The starting design is a nanobody that sits against a largely helical face of a transcriptional antiterminator from Clostridium, possibly a single domain of that protein. All three CDR loops touch the target, as does part of the framework.

Target sequence: MDLTLRLKLLKDGAQIDEDTYNNLLKIIESFKKDFQIELSEENGGMFITHLAVALERIKKKELVEPIEELIFEEVRNDKNFKKANDILGSLENDINISVPEVERPFILMHIVTLLSK

Starting nanobody: QVKLEESGGGLVQAGRSLRLSCAASEHTSNSLFIGWFRQAPGKERESVAVIRKLLDRTSYADSVKGRFTISRDNAKKTLYLQMNSLKPEDTAVYYCAARLISAPRYDSWGQGTQVTVSS

Residues are numbered sequentially along each chain, not by an antibody scheme. All structures and binding changes here come from computation, not experiment.

The binder's Leu32, Phe33 and Val50 cover a hydrophobic patch formed by target Ile67, Leu70, Ile71, Phe106 and Met109. In CDR2, Arg52 forms a salt bridge with target Glu74. CDR3 runs from target Met46 and His50 to an acidic loop, where binder Pro104 pairs its backbone with that of Glu65 and binder Tyr106 hydrogen-bonds to Glu68.

The first candidate, L32F/F33G/I101H, is predicted to weaken binding greatly. It yields no reliable pose, so only the old contacts are known: Leu32 and Phe33 on the hydrophobic patch, and Ile101 against target Met46, Thr49 and His50. Glycine removes a whole aromatic ring and histidine adds polarity, but their effects cannot be separated from that of L32F.

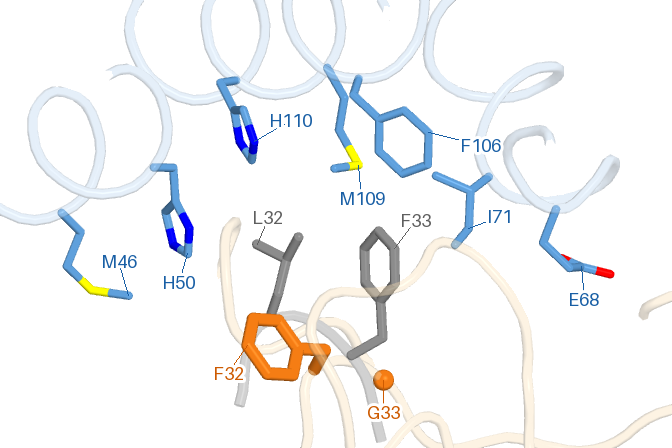
F33G and L32F near target Ile71, Phe106 and Met109, with old side chains in gray, new ones in orange and target residues in blue. In every panel, a dashed line is a polar contact in that particular model; some don't hold up in repeat predictions, and the text doesn't count them.

With S102D, again made on the starting design, the modelled interface deteriorates. Ser102 in CDR3 rests on target His50 and Val53, and its backbone hydrogen-bonds to target Arg57. Aspartate keeps only the Val53 contact. An acid near an arginine looks attractive, yet no salt bridge appears, and the larger side chain may unsettle the backbone.

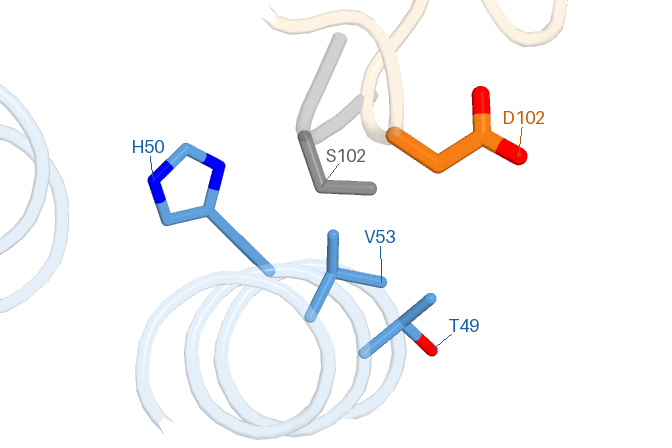
S102D beside target Thr49, His50 and Val53.

Y106R is predicted to diminish binding sharply. The binder's tyrosine both lies against target Glu68 and hydrogen-bonds to it, whereas the arginine variant cannot be placed with confidence. Opposite charge is apparently no substitute for a ring at this end of CDR3.

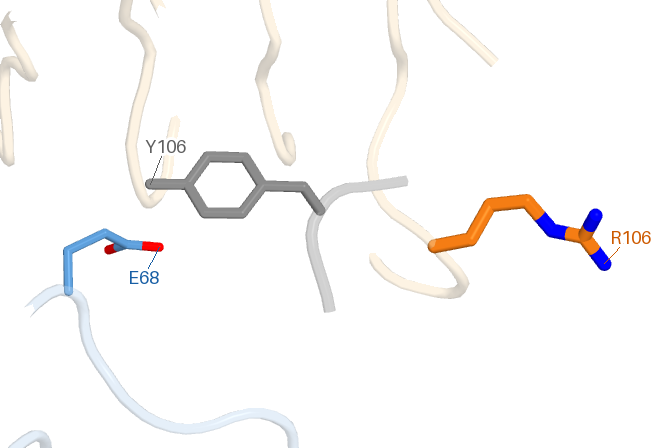
Y106R near target Glu68, with the variant laid onto the earlier design's pose.

The pair T58I/P104N is predicted to weaken binding. Binder residue 58 only grazes target Glu74 in either form. Asn104 keeps proline's contacts with target Val64 and Glu65 and adds a hydrogen bond to the target backbone at Leu63. Elsewhere, however, the binder loses contacts with target Met46, His50 and His110. Proline's rigidity may be worth more than the extra bond, though neither replacement is tested alone.

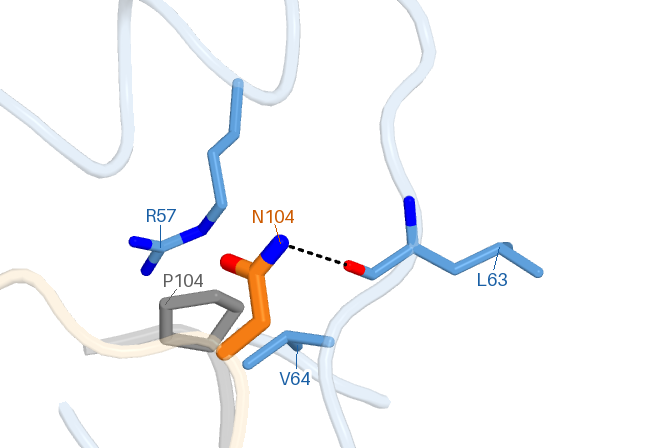
P104N beside target Arg57, Leu63 and Val64.

Under S31G/Y106N, the modelled interface deteriorates. Binder position 31 remains marginal to the site. Asn106 still hydrogen-bonds to target Glu68 and gains a backbone bond to Glu65, but the packing supplied by the ring is gone. Binder Phe33 also leaves target Ile67, Phe106 and Met109, which suggests that the new polar contacts do not repay the lost hydrophobic burial.

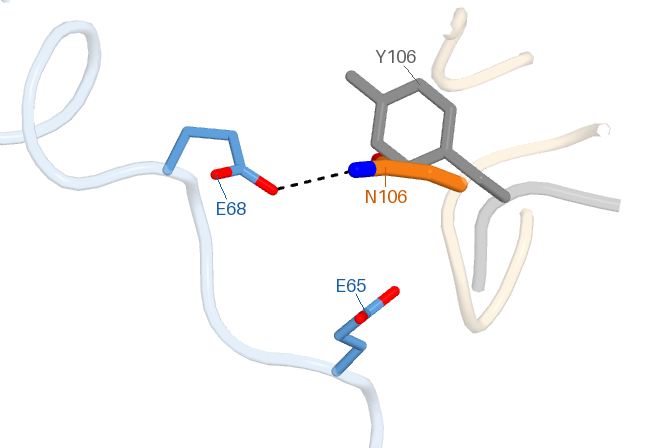
Y106N with target Glu65 and Glu68.

F33L/Y106W is predicted to strengthen binding. Leu33 covers less of the patch than phenylalanine but retains target Ile71 and Met109. Trp106 preserves both packing and hydrogen bonding with target Glu68, and its backbone bonds to Glu65. The broad indole, with its NH donor, plausibly suits this double role, although either replacement could supply the gain. Both are carried forward in the best design so far.

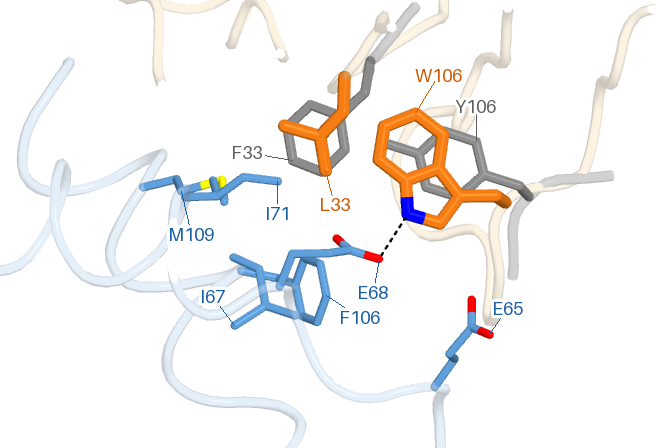
F33L and Y106W among target Glu65, Glu68, Ile71 and Met109.

On this new background, R57K is predicted to diminish binding. The binder's Arg57, in CDR2, forms salt bridges with target Glu74 and Asp78. Lysine still leans on Glu74 but makes neither bridge. Since the charge is unchanged, the likely difference is the reach and forked shape of the guanidinium group, which can engage two carboxylates at once.

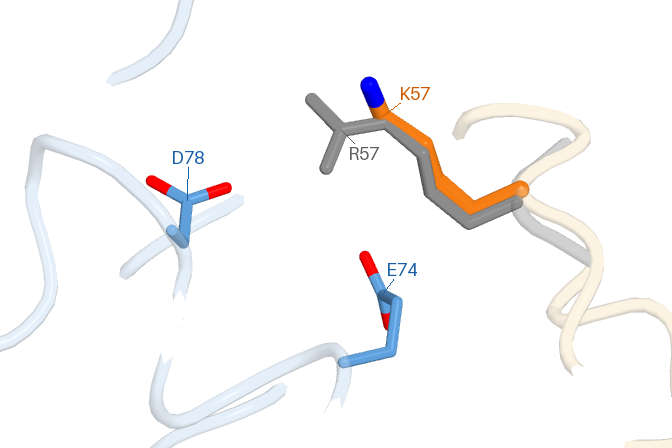
Binder R57K facing target Glu74 and Asp78.

L33P is predicted to weaken binding severely, and no dependable pose emerges. Leu33 reaches from CDR1 to target Ile71 and Met109. Proline is shorter, lacks a backbone NH and restricts the chain, so it may spoil both this packing and the local fold.

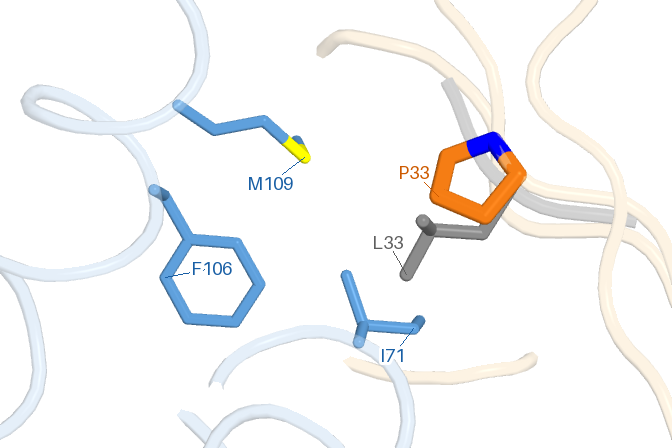
L33P near target Ile71, Phe106 and Met109.

When R52Y is introduced, the modelled interface deteriorates. The CDR2 tyrosine hydrogen-bonds to target Thr113 and the backbone of Met109, but gives up arginine's salt bridge to Glu74 and its contact with Val75. Binder Leu32 and Leu33 both lose touch with target Met109, so the rigid ring may be crowding its neighbours off the patch.

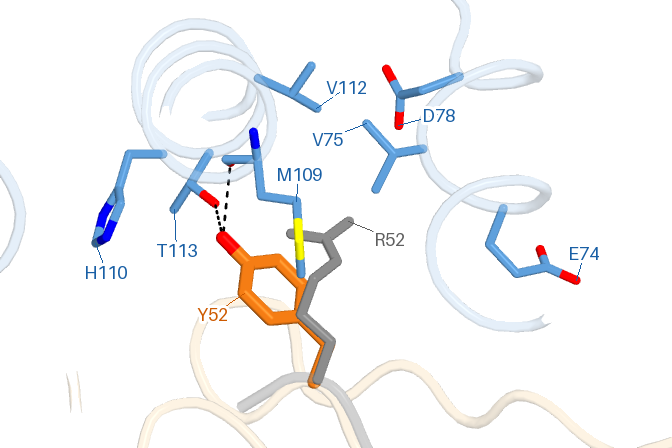
R52Y among target Glu74, Val75, Met109 and Thr113.

The candidate S59K/I101Q/S102N is predicted to diminish binding greatly. Beforehand, binder Ser59 sits on target Leu70, while Ile101 and Ser102 fit against the target's Met46, His50 and Val53. Longer or more polar side chains could upset either site, but without a trustworthy pose the cause remains open.

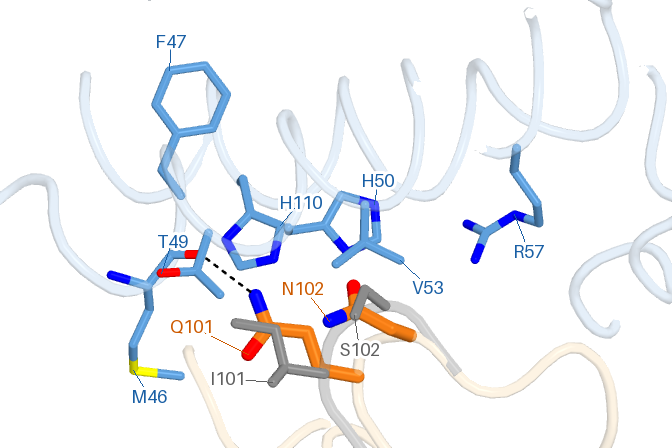
S102N and I101Q near target Met46, His50, Val53 and Arg57.

With R105V, the modelled interface deteriorates markedly. Valine touches target Glu65 as arginine does, and a backbone hydrogen bond to target His50 passes from binder Ser102 to Ile101, with the serine also losing its packing there. These modest shifts hardly explain so large an effect. Removing a positive charge beside the acidic loop may contribute.

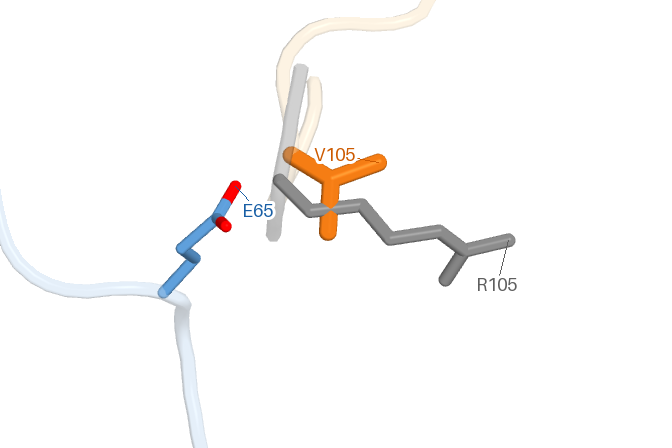
R105V next to target Glu65.

Together, the CDR2 replacements L54Y/L55V/R57K are predicted to weaken binding. Leu54 spans target Met46, Met109, His110 and Thr113, whereas tyrosine reaches only Met46. The shorter Val55 loses target Ser116, and Lys57 makes no lasting contact. Because R57K is unfavorable alone on this background, the cost of replacing the leucines is uncertain.

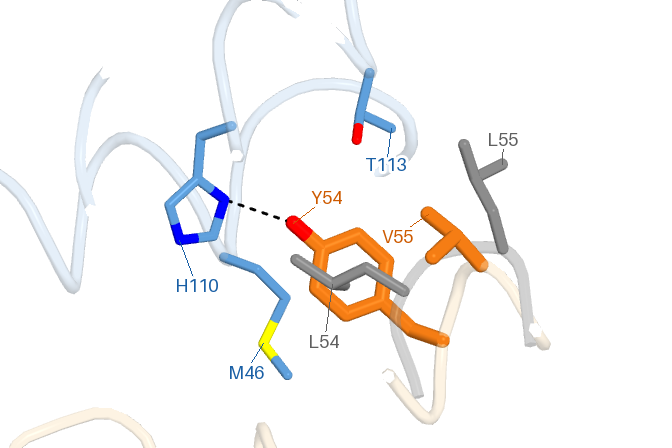
L54Y and L55V near target Met46, His110 and Thr113, with the old binder laid onto the new pose.

S31Y/L33E is predicted to diminish binding steeply. Tyr31 finds no stable partner on the target, and Glu33 keeps target Ile71 but loses Met109. The likelier culprit is the glutamate, since a carboxylate pressed onto a hydrophobic surface sheds water without gaining a compensating partner.

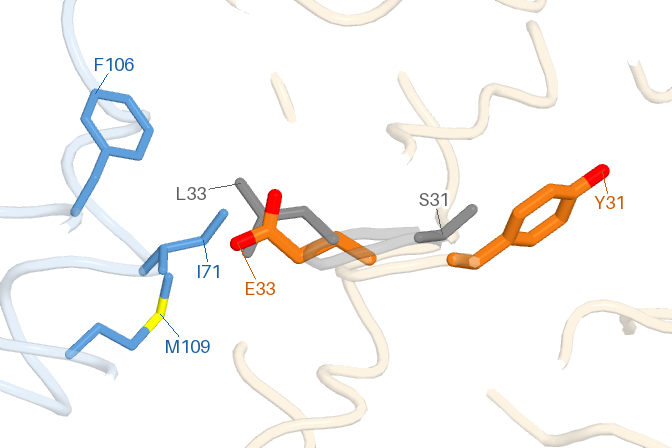
L33E and S31Y with target Ile71, Phe106 and Met109.

With S102T/W106R, the modelled interface deteriorates substantially. Thr102 loses serine's backbone hydrogen bonds to target His50 and Arg57. Arg106 gives up tryptophan's hold on target Glu68 and merely brushes Glu65. CDR3 thus loosens at two points, in keeping with the earlier single replacements at these positions.

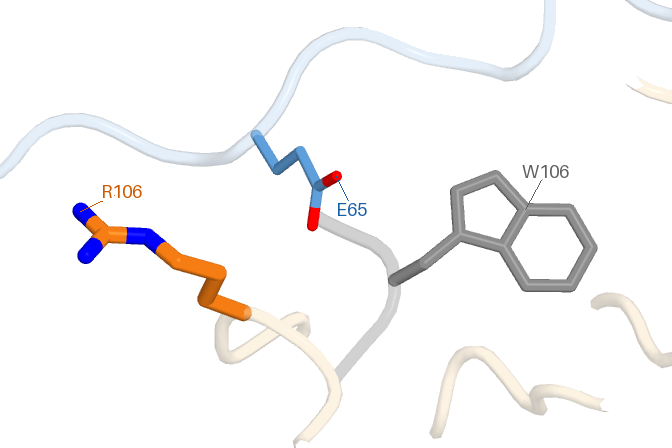
W106R near target Glu65, with the old binder laid onto the new pose.

R99F/R105H/W106N is predicted to weaken binding drastically, leaving no credible pose. All three original CDR3 residues contact target Glu65, with Arg99 also resting on target Phe106 and Trp106 on target Glu68. Removing two positive charges and the indole together probably leaves the acidic loop poorly matched.

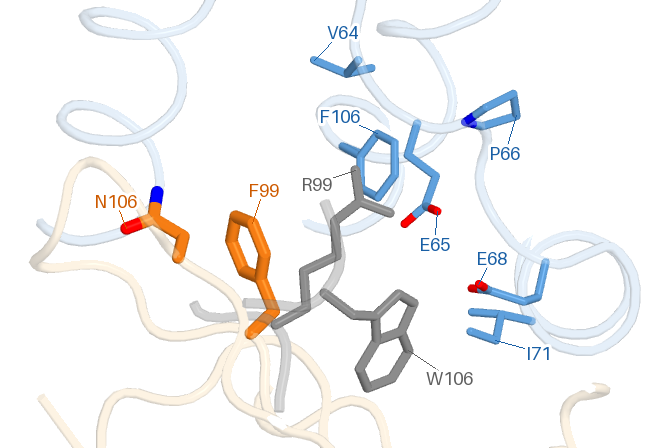
R99F and W106N near target Glu65, Glu68 and Phe106, with the variant laid onto the earlier design's pose.

S102G is predicted to boost binding. Glycine gives up serine's packing on target His50 and Val53 but keeps the backbone hydrogen bonds to target His50 and Arg57. No new contact accounts for the gain. One reading is that this position works through its main chain, which settles more easily without a side chain. Gly102 joins Leu33 and Trp106 in the best design so far.

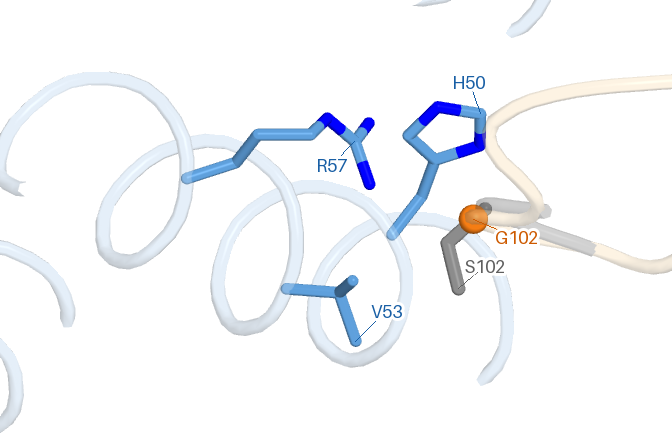
S102G beside target His50, Val53 and Arg57.

With R52I/S59A/L100A added, the modelled interface improves. Ile52 trades arginine's salt bridge to target Glu74 and hydrogen bond to Thr113 for packing on Ile71 and Glu74, while staying on Met109. Ala59 still rests on target Leu70, without serine's hydrogen bond, and binder residue 100 has no persistent contact before or after. Nearby, binder Leu55 shifts onto target Glu74 and Val75. A compact aliphatic residue at 52 may fit the patch better than arginine or tyrosine, but the credit belongs to the set. All three replacements enter the best design so far.

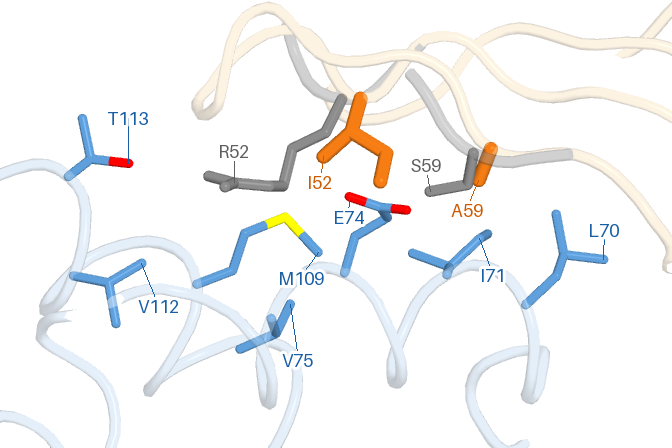
R52I and S59A among target Leu70, Ile71, Glu74 and Met109.

R57K/A59S/R99W leaves predicted binding essentially unchanged. Binder Arg57 now only skims target Glu74 and Asp78, so lysine has no salt bridges to forfeit, which may explain why it is tolerated here. Ser59 regains its hydrogen bond to the backbone of target Leu70. Trp99 loses arginine's bond to the backbone of target Glu65 but still lies against that residue and target Phe106. Gains and losses seem to cancel, and these replacements are not kept.

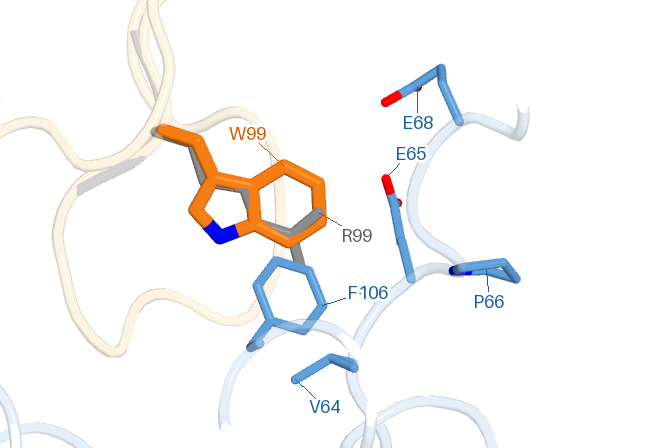
R99W near target Val64, Glu65, Glu68 and Phe106.

The best design overall carries F33L/R52I/S59A/L100A/S102G/Y106W. Its interface is modelled with confidence, and it is predicted to bind far better than the starting nanobody.

Final nanobody: QVKLEESGGGLVQAGRSLRLSCAASEHTSNSLLIGWFRQAPGKERESVAVIIKLLDRTAYADSVKGRFTISRDNAKKTLYLQMNSLKPEDTAVYYCAARAIGAPRWDSWGQGTQVTVSS

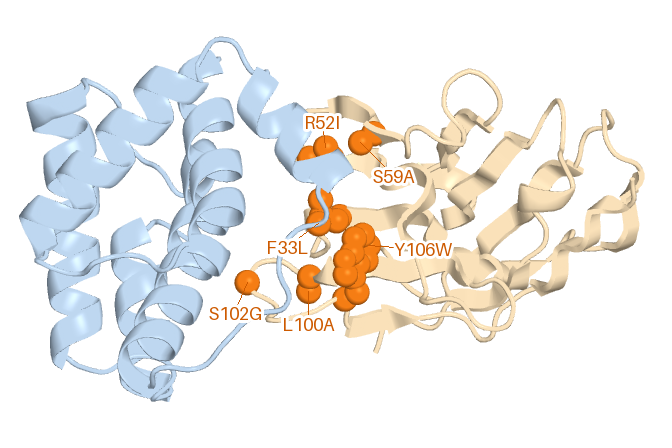
The final complex, with the target in pale blue, the binder in pale orange and the side chains that differ from the start as orange spheres.

Against this target, the predictions favor aliphatic side chains over the patch around Leu70, Ile71 and Met109. The binder supplies leucines at 32, 33, 54 and 55, along with Val50, Ile52 and Ala59. Along the target's Glu65 and Glu68, the favored binder has proline at 104, arginine at 105 and, at 106, an aromatic ring that can donate a hydrogen bond. Near target Met46, His50 and Arg57, it keeps a hydrophobic Ile101 and uses glycine at 102 to bond through the backbone. Arginine at binder position 57 is preferred to lysine wherever it bridges target Glu74 and Asp78.

The predictions disfavor proline at binder position 33, tyrosine at 52, aspartate at 102, valine at 105 and arginine at 106. Glycine or glutamate at 33, other enlargements at 102, and asparagine at 104 or 106 also fare poorly, though they are seen only alongside other replacements. Across the site, an added hydrogen bond or a complementary charge is seldom predicted to help if it costs the packing around it.